Changing an antibody against an archaeal Lrp/AsnC regulator

The target is an archaeal transcriptional regulator of the Lrp/AsnC family.

Target sequence: MADDQTNDLDEFEAGLLTWLVESDFHIEPWSTSKAAKAFKVEEDIIYEAVASLSRKVPNRIQIFYKNGALHIAAD

Starting antibody Fv, with VH and VL each numbered sequentially: VH: EVQLVQSGAEVKKPGESLKISCKGSGYSLTSDSIGWVRQMPGKGLEWMGDIHIYISNTYYSEKFKVQVTISADKSISTAYLQWSSLKASDTAMYYCARNFQKPFVDAAYWGQGTLVTVSS VL: DIVMTQTPLSLSVTPGQPASISCRSSQSLLQSDGYTLLHWYLQKPGQSPQLLIYEASKRFEGVPDRFSGSGSGTDFTLKISRVEAEDVGVYYCMQDLVDYDTFGQGTKVEIK

The two are predicted to dock like this:
């Protein structure tokens, strides 16, 4: 998607972004399972929300590999 | 400092209703997942269920899902455990527990416990 | 359901001696993302449970280094290298691999 969008996050996406900002998944390997447990949702909900955040607010979330493991930094 | 403060001890009779509380202090909405654990006198720990206070999603142990209701009031960061009709076998200590955020670890912080005594 | 089985259920230990507690799960606690979802708690007399070891082998903040956890898959061990009087209480293992938690039966540790 070429459009940088409105940054209009739904309530779940905003909560997930806040949770990512407060977490250490830039240091610790990312775990969809831990996020699903934190929010009491299925893992596919988390996967889809992370993808949505990457599209809607690409300047606030960075997904990267470190030592062969996926990490997520958010600010 | 993260703290979980539970409501005080209760002495009830069979058939009465009860709602006990667990209040988290000063934390962000991402810290609002609260679980409930029962400990019957002289027995071990039993997970009853938990709730994400902000989005109100709940998980229940199959054993407890028809016996109790877990609910929350996000405006005051408080989770509740509720019985519609207490039994003598509900006599126990009830703990609430919350995750740790960095690193994420479930049930890292525990409340002081609420002793519930149900007897004729 | 995942069943957690602790052995022994009770220990009497001379101060300064080591202690070892086993926990076995009915299913592997290794998650596909590589995390092992096995945790250890201590409940001292008259107190709430406190987290000691998370993810099989990681010490929680403030936990003395005489406590160590090991194991993988279905077999886990908590060790106390030199038991002190303040270590008295009931030790529980717990799994959180699925969307419900399961505790072991507990192991009571006493000073002899």
């Amino acid at each position: 998607m070429a459009d940088d969008q409105t940054n209009d996050l739904d309530e779940f996406e905003a909560g997930l972004l806040t949770w990512l900002v407060e977490s250490d998944f830039h240091i610790e390997p990312w775990s969809t399972s831990k996020a699903a447990k934190a929010f009491k949702v299925e893992e596919d909900i988390i996967y889809e929300a992370v993808a949505s955040l990457s599209r809607k607010v690409p300047n606030r979330i960075q997904i990267f590999y470190k030592n062969g493991a996926l990490h997520i930094a958010a600010d | 400092e993260v703290q979980l403060v539970q409501s005080g001890a209760e002495v009830k009779k069979p058939g009465e209703s009860l709602k006990i509380s667990c209040k988290g202090s000063g934390y962000s909405l991402t810290s609002d997942s609260i679980g409930w654990v029962r400990q019957m006198p002289g027995k071990g720990l039993e997970w009853m269920g938990d709730i994400h206070i902000y989005i109100s999603n709940t998980y229940y142990s199959e054993k407890f899902k028809v016996q109790v209701t877990i609910s929350a009031d996000k405006s005051i960061s408080t989770a509740y455990l509720q019985w519609s009709s207490l039994k003598a076998s509900d006599t126990a200590m009830y703990y609430c527990a919350r995750n740790f955020q960095k690193p994420f670890v479930d049930a890292a912080y525990w409340g002081q416990g609420t002793l519930v005594t149900v007897s004729s | 359901d995942i069943v957690m089985t602790q052995t022994p259920l009770s220990l009497s230990v001379t101060p300064g001696q080591p202690a070892s507690i086993s926990c076995r799960s009915s299913q592997s606690l290794l998650q596909s993302d590589g995390y092992t979802l096995l945790h250890w708690y201590l409940q001292k007399p008259g107190q709430s449970p406190q987290l000691l070891i998370y993810e099989a082998s990681k010490r929680f903040e403030g936990v003395p280094d005489r406590f160590s956890g090991s194991g993988s898959g279905t077999d886990f061990t908590l060790k106390i290298s030199r038991v002190e009087a303040e270590d008295v209480g009931v030790y529980y293992c717990m799994q959180d691999l699925v969307d419900y938690d399961t505790f072991g039966q507990g192991t009571k540790v006493e000073i002899k």

Every structure and binding outcome here comes from computation, and nothing has been measured.

Round 1. Is the VH Y59F variant a stronger or weaker binder than the starting parent sequence? Neither: it is predicted to be about on par. In CDR-H2, either ring rests against target K40. Phenylalanine lacks only the hydroxyl of tyrosine, so that group seems to add little here. The parent sequence keeps its tyrosine.

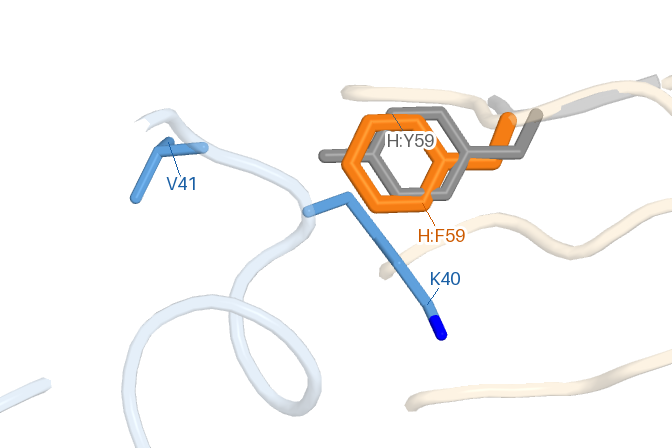
VH Y59F beside target K40 and V41, with the old side chain in gray, the new one in orange and target residues in blue. In every panel, a dashed line is a polar contact in that particular model; the text goes by what most predictions agree on, which may be fewer bonds.

Round 2. Does VL Q31Y bind the target better or worse than the parent sequence? Worse; predicted binding drops sharply. The CDR-L1 glutamine lies against target S33 and hydrogen bonds to it. The tyrosine variant cannot be placed reliably, so its contacts are unknown, but a large, rigid ring may be too much for this small polar site. The change is dropped.

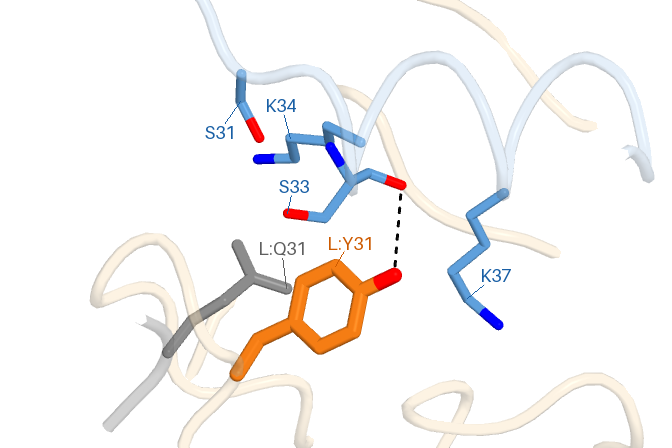
VL Q31Y with target S31, S33, K34 and K37.

Round 3. Is it true that VL V98D leaves binding unaffected? Yes, modelled binding is essentially the same. The CDR-L3 valine only grazes target K37, while the aspartate hydrogen bonds to it through its own backbone. Such a bond needs no particular side chain, and the added charge brings no evident benefit. Valine stays.

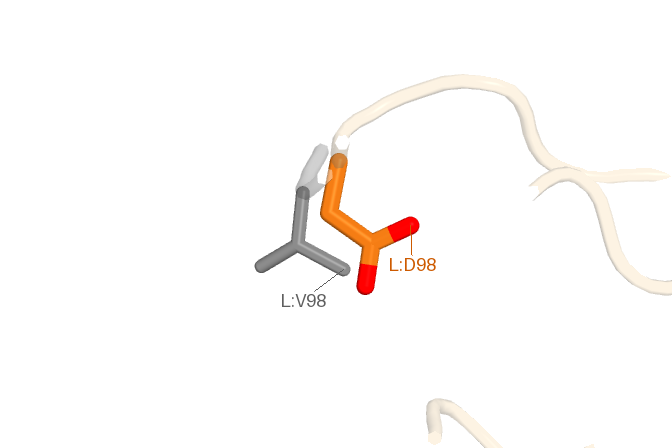
VL V98D, with no target residue near enough to draw.

Round 4. Where does VH T30P stand relative to the parent sequence? Far behind in predicted binding. The CDR-H1 threonine sits against T18 on a target helix, and the proline variant yields no trustworthy arrangement of the complex. Proline restricts the backbone and removes its amide hydrogen, so it may distort the loop as well as disturb that contact. Threonine stays.

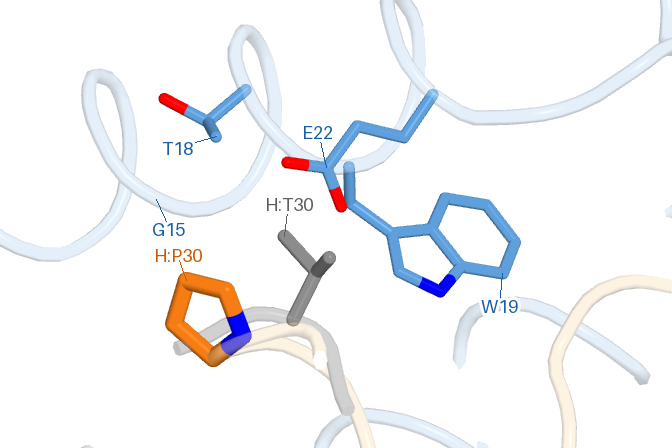
VH T30P, overlaid on the parent's pose, with target G15, T18, W19 and E22.

Round 5. Is the effect of VL Y35W on affinity positive, negative or null? Negative, by the prediction. This CDR-L1 tyrosine nestles against target P29, S31 and K34 and hydrogen bonds to the backbone of P29. How the tryptophan variant sits is uncertain. Its larger ring has no hydroxyl and probably cannot reproduce both the fit and the bond, so the change is set aside.

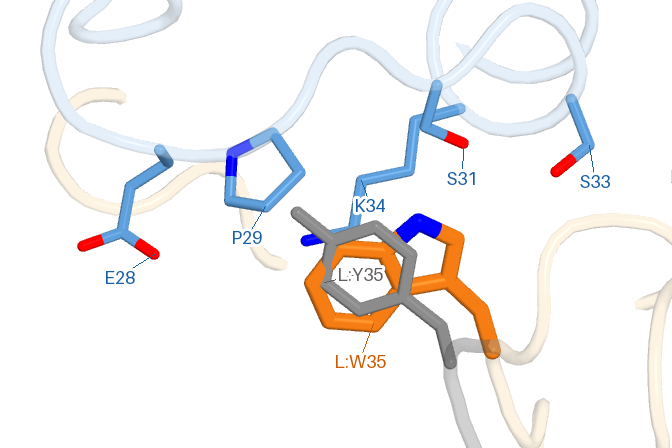
VL Y35W with target E28, P29, S31, S33 and K34.

Round 6. Is VL Q31N a gain or a loss for binding? A large predicted gain. Glutamine touches and hydrogen bonds to target S33, whereas asparagine bonds to both target S31 and S33. The same amide on a shorter, less flexible side chain seems better placed between these serines. Elsewhere, VH S33 gains a hydrogen bond to the backbone of target A38, which may contribute. VL Q31N is carried forward into the parent sequence.

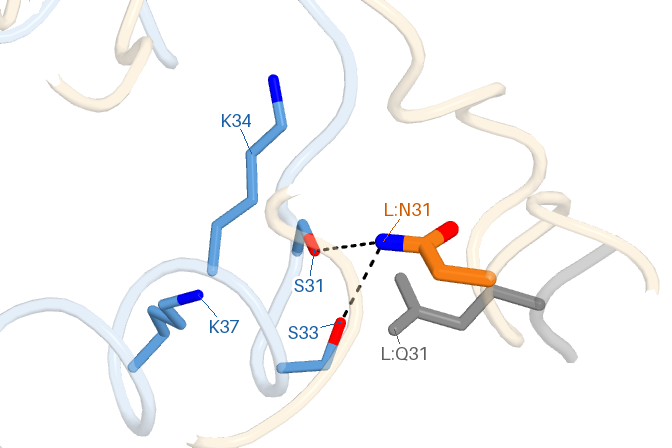
VL Q31N with target S31, S33, K34 and K37.

Round 7. Does VH Y59P make a stronger or weaker binder than this new parent sequence? A weaker one, as computed. Proline still meets target K40, as tyrosine does. However, VH S33 loses its hydrogen bonds to target K40 and the A38 backbone, and VH D106 loses its salt bridge to target K37. Since phenylalanine is tolerated here, the missing ring or a strained backbone may be responsible. The change is not kept.

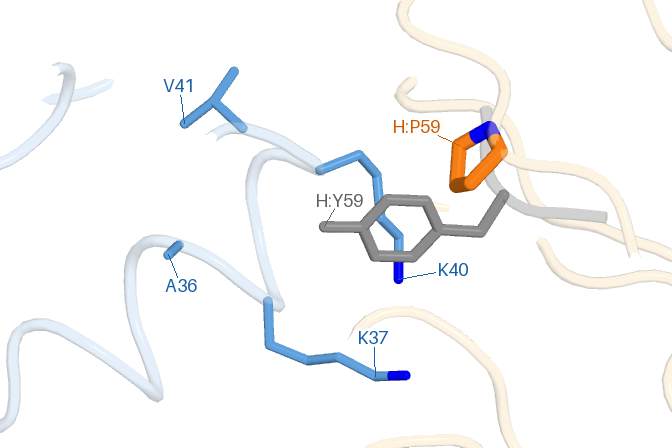
VH Y59P with target A36, K37, K40 and V41.

Round 8. Would VH I51W bind better or worse than the parent sequence? Much worse, the prediction says. The CDR-H2 isoleucine only brushes target K40, and tryptophan makes no lasting contact. VH S33 loses its bonds to target A38 and K40, and VL D96 loses its backbone bond to target K37, while VL N31 and D33 gain contacts with target S33. Such scattered effects suggest that the bulky ring disturbs the antibody's own packing and shifts the interface. Isoleucine stays.

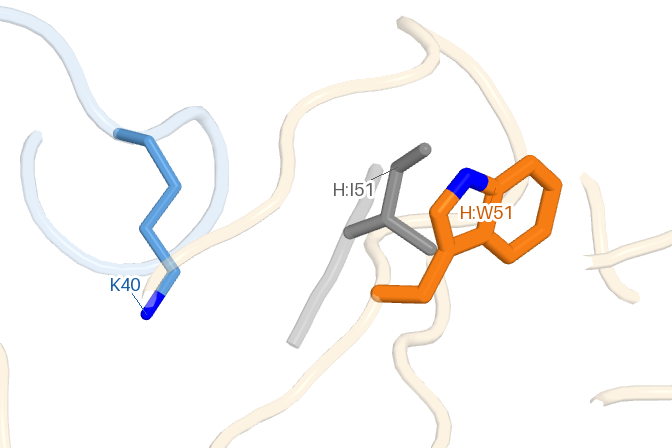
VH I51W with target K40.

Round 9. Is it true that VH N57Y makes no difference to binding? No, binding is expected to fall steeply. The CDR-H2 asparagine hydrogen bonds to the backbone of target F39 and leans on target K40. The tyrosine variant has no dependable modelled position. A bond to backbone demands precise reach, which a long aromatic side chain is unlikely to match. The change is discarded.

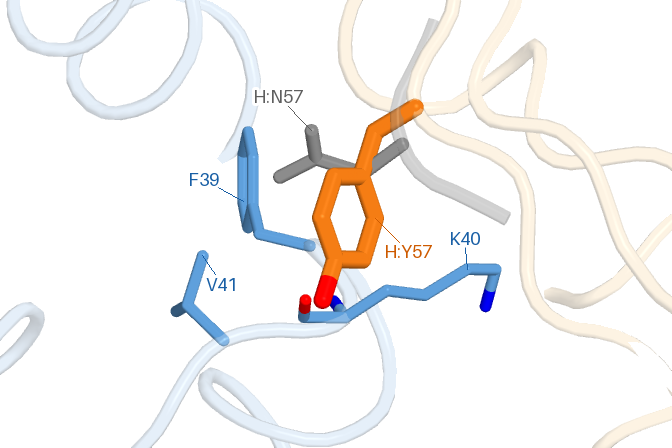
VH N57Y, overlaid on the parent's pose, with target F39, K40 and V41.

Round 10. Where does VH N57P stand against the parent sequence? Far behind in computed binding. Proline keeps neither the asparagine's bond to target F39 nor its contact with target K40. VH S56 takes up a bond to that F39 backbone, and VL N31 and D33 gain contacts with target S33, but VH S33 loses its hydrogen bonds and VH D50 no longer presses on target K40. Both replacements point to a need for asparagine's compact amide, which is retained.

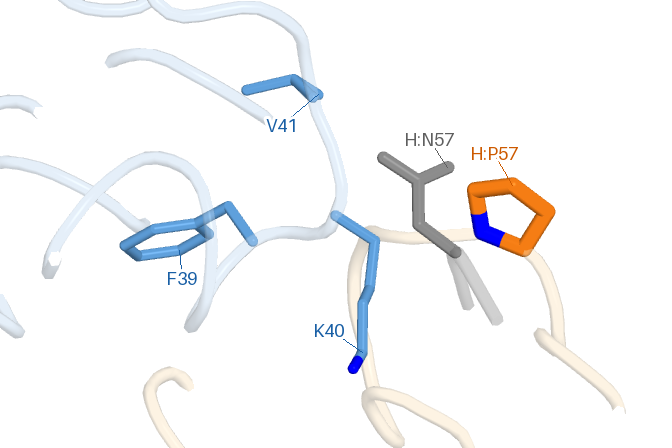
VH N57P with target F39, K40 and V41.

Round 11. Is the effect of VH F104E on affinity positive, negative or null? About null, as modelled. The CDR-H3 phenylalanine lies against target W19, K34 and A38. Glutamate gives up A38 but still touches the others, hydrogen bonding to W19 and, through its backbone, to K34. Polar bonds may be making up for the lost ring. The parent sequence is unchanged.

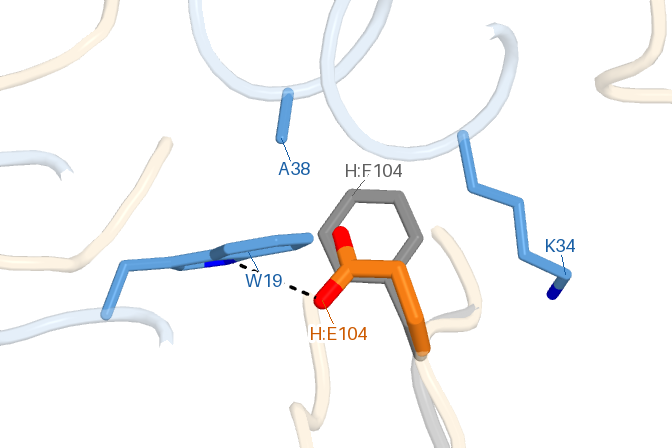
VH F104E with target W19, K34 and A38.

Round 12. Is VH Y54H a gain or a loss? Seemingly neither; predicted binding is a wash. The CDR-H2 tyrosine covers target E11 and G15, while the smaller histidine just skims E11. Close packing on this part of the helix appears to contribute little. Tyrosine remains.

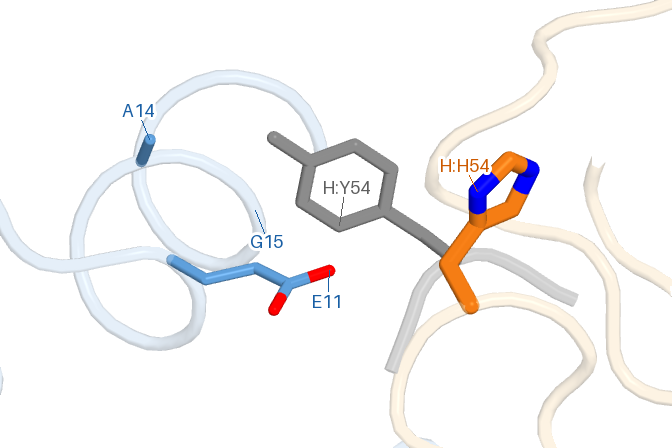
VH Y54H with target E11, A14 and G15.

Round 13. Is VH H52N a stronger or weaker binder than the parent sequence? Neither, with about equal predicted strength. Histidine and asparagine both rest on target F39 from CDR-H2. Asparagine adds a hydrogen bond to the backbone of target A38, and VL D96 settles against target K37. These additions bring no clear benefit, perhaps because a new hydrogen bond must first displace water. Histidine stays.

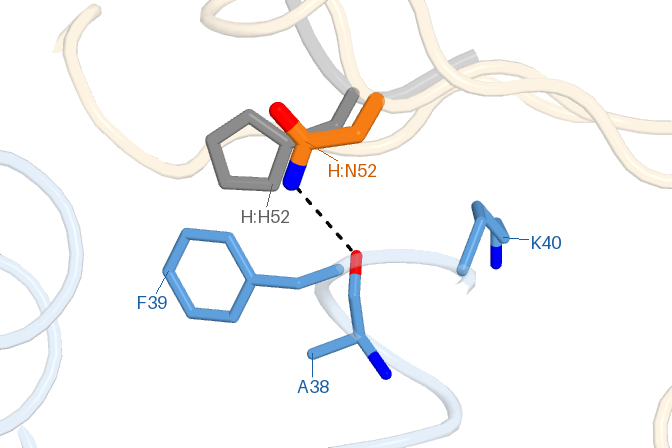
VH H52N with target A38, F39 and K40.

Round 14. Does VH S33L bind better or worse than the parent sequence? About the same, by the computation. The CDR-H1 serine hydrogen bonds to target K40 and the A38 backbone, and leucine instead lays its nonpolar surface against both. VL D96 gains contact with target K37 and VL D99 a backbone bond to target K40, while the VH D106 salt bridge to target K37 disappears. Packing may offset the missing bonds, which suggests that their loss alone does not explain round 7. Serine is kept.

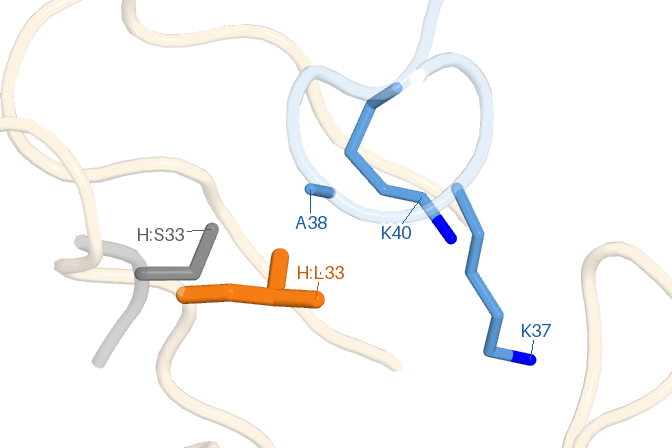
VH S33L with target K37, A38 and K40.

Round 15. Is it true that VH S31G leaves binding unaffected? Yes, predicted binding hardly moves. The CDR-H1 serine touches target T18 and W19 and hydrogen bonds to target E22. Glycine has only glancing contact with target W19 and F39, and the VH D106 salt bridge is lost again. The contacts do not explain why this costs so little. The parent sequence stands.

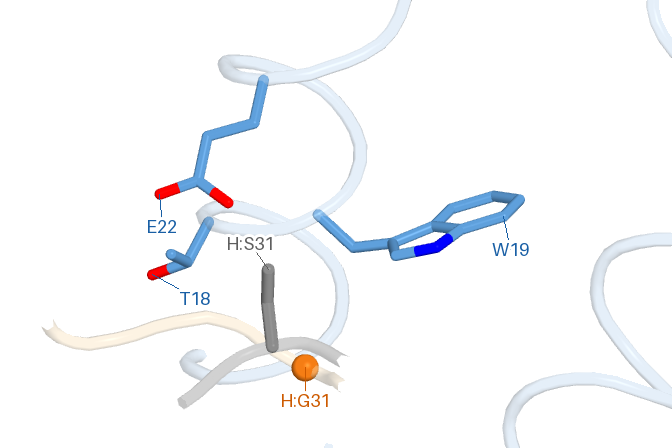
VH S31G with target T18, W19 and E22.

Round 16. Where does VL Y100T stand relative to the parent sequence? Level with it in modelled binding. The CDR-L3 tyrosine scarcely reaches target K37, and threonine has no persistent contact. A side chain so marginal to the interface probably has little to lose by shrinking. The change is not adopted.

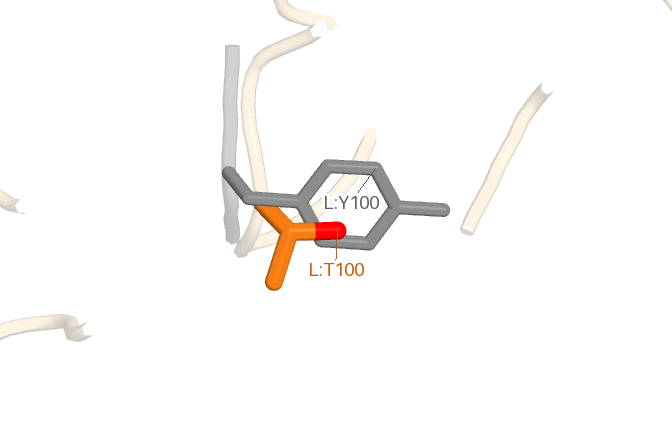
VL Y100T, with no target residue near enough to draw.

Round 17. Is the effect of VH F104A on affinity positive, negative or null? Essentially null in the prediction. Alanine loses the ring's contacts with target W19 and A38, but still touches target K34 and bonds to it through the backbone. Together with the glutamate result, this suggests that the plain phenyl ring is dispensable despite its contacts. The parent sequence is unchanged.

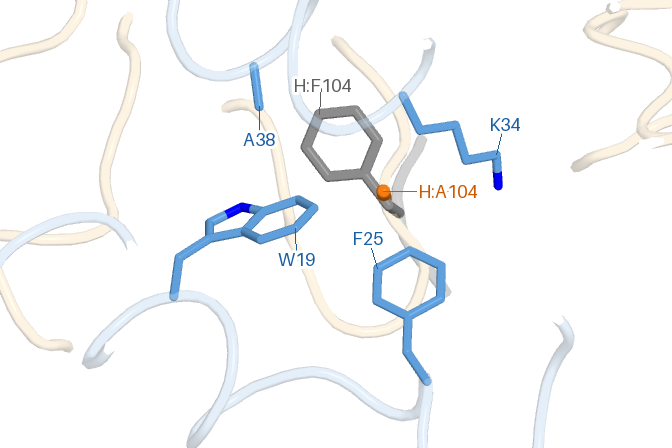
VH F104A with target W19, F25, K34 and A38.

Round 18. Is VH F104Y a gain or a loss for binding? A predicted gain. Tyrosine keeps phenylalanine's contacts with target W19, K34 and A38, extends to target K37 and forms a backbone bond to K34. Glutamate and alanine make that bond without benefit, so the likelier cause is a ring with a polar tip that also reaches K37. The gain comes even though VH S31 leaves target W19, VH K102 leaves target E22, and VL D96 loses its backbone bond to target K37. The change is carried forward.

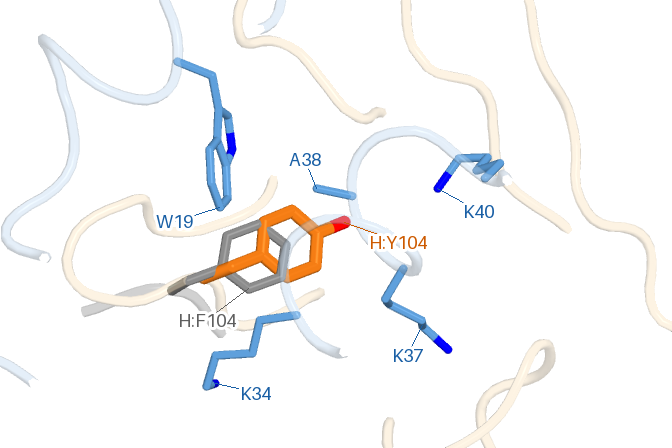
VH F104Y with target W19, K34, K37, A38 and K40.

The best design overall is VH F104Y/VL Q31N. It is predicted to bind far better than the starting antibody, and its interface is modelled with confidence.

Final sequence: VH: EVQLVQSGAEVKKPGESLKISCKGSGYSLTSDSIGWVRQMPGKGLEWMGDIHIYISNTYYSEKFKVQVTISADKSISTAYLQWSSLKASDTAMYYCARNFQKPYVDAAYWGQGTLVTVSS VL: DIVMTQTPLSLSVTPGQPASISCRSSQSLLNSDGYTLLHWYLQKPGQSPQLLIYEASKRFEGVPDRFSGSGSGTDFTLKISRVEAEDVGVYYCMQDLVDYDTFGQGTKVEIK

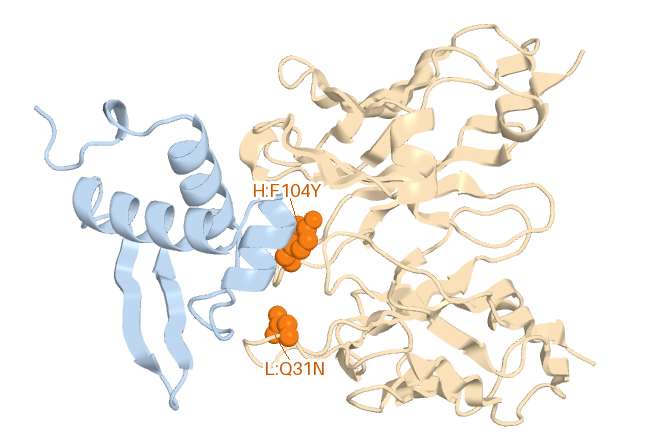
The whole final complex, with the target in pale blue, the binder in pale orange and the side chains changed by VH F104Y/VL Q31N as orange spheres.

The predictions favor a binder that meets this target's serines and exposed backbone with polar groups of just the right reach. That means asparagine at VL 31 beside target S31, tyrosine at VL 35 against the backbone of target P29, and asparagine at VH 57 against the backbone of target F39. At VH 104, tyrosine is the best of the side chains tried, spanning target W19, K34, K37 and A38.

In the final model, acidic residues pair with the target's lysines: VL E55 with K34, VH D106 and VL D101 with K37, and VH D50 with K40. None of these is changed directly, and the VH D106 bridge can vanish without a clear predicted cost. The substitutions tried at VH 31, 33, 52 and 54 and at VL 98 and 100 are tolerated, and either tyrosine or phenylalanine serves at VH 59.

The predictions argue against proline at VH 30, 57 and 59, and against added aromatic bulk at VL 31, VL 35, VH 51 and VH 57. They favor small adjustments that preserve a side chain's chemistry while refining its reach.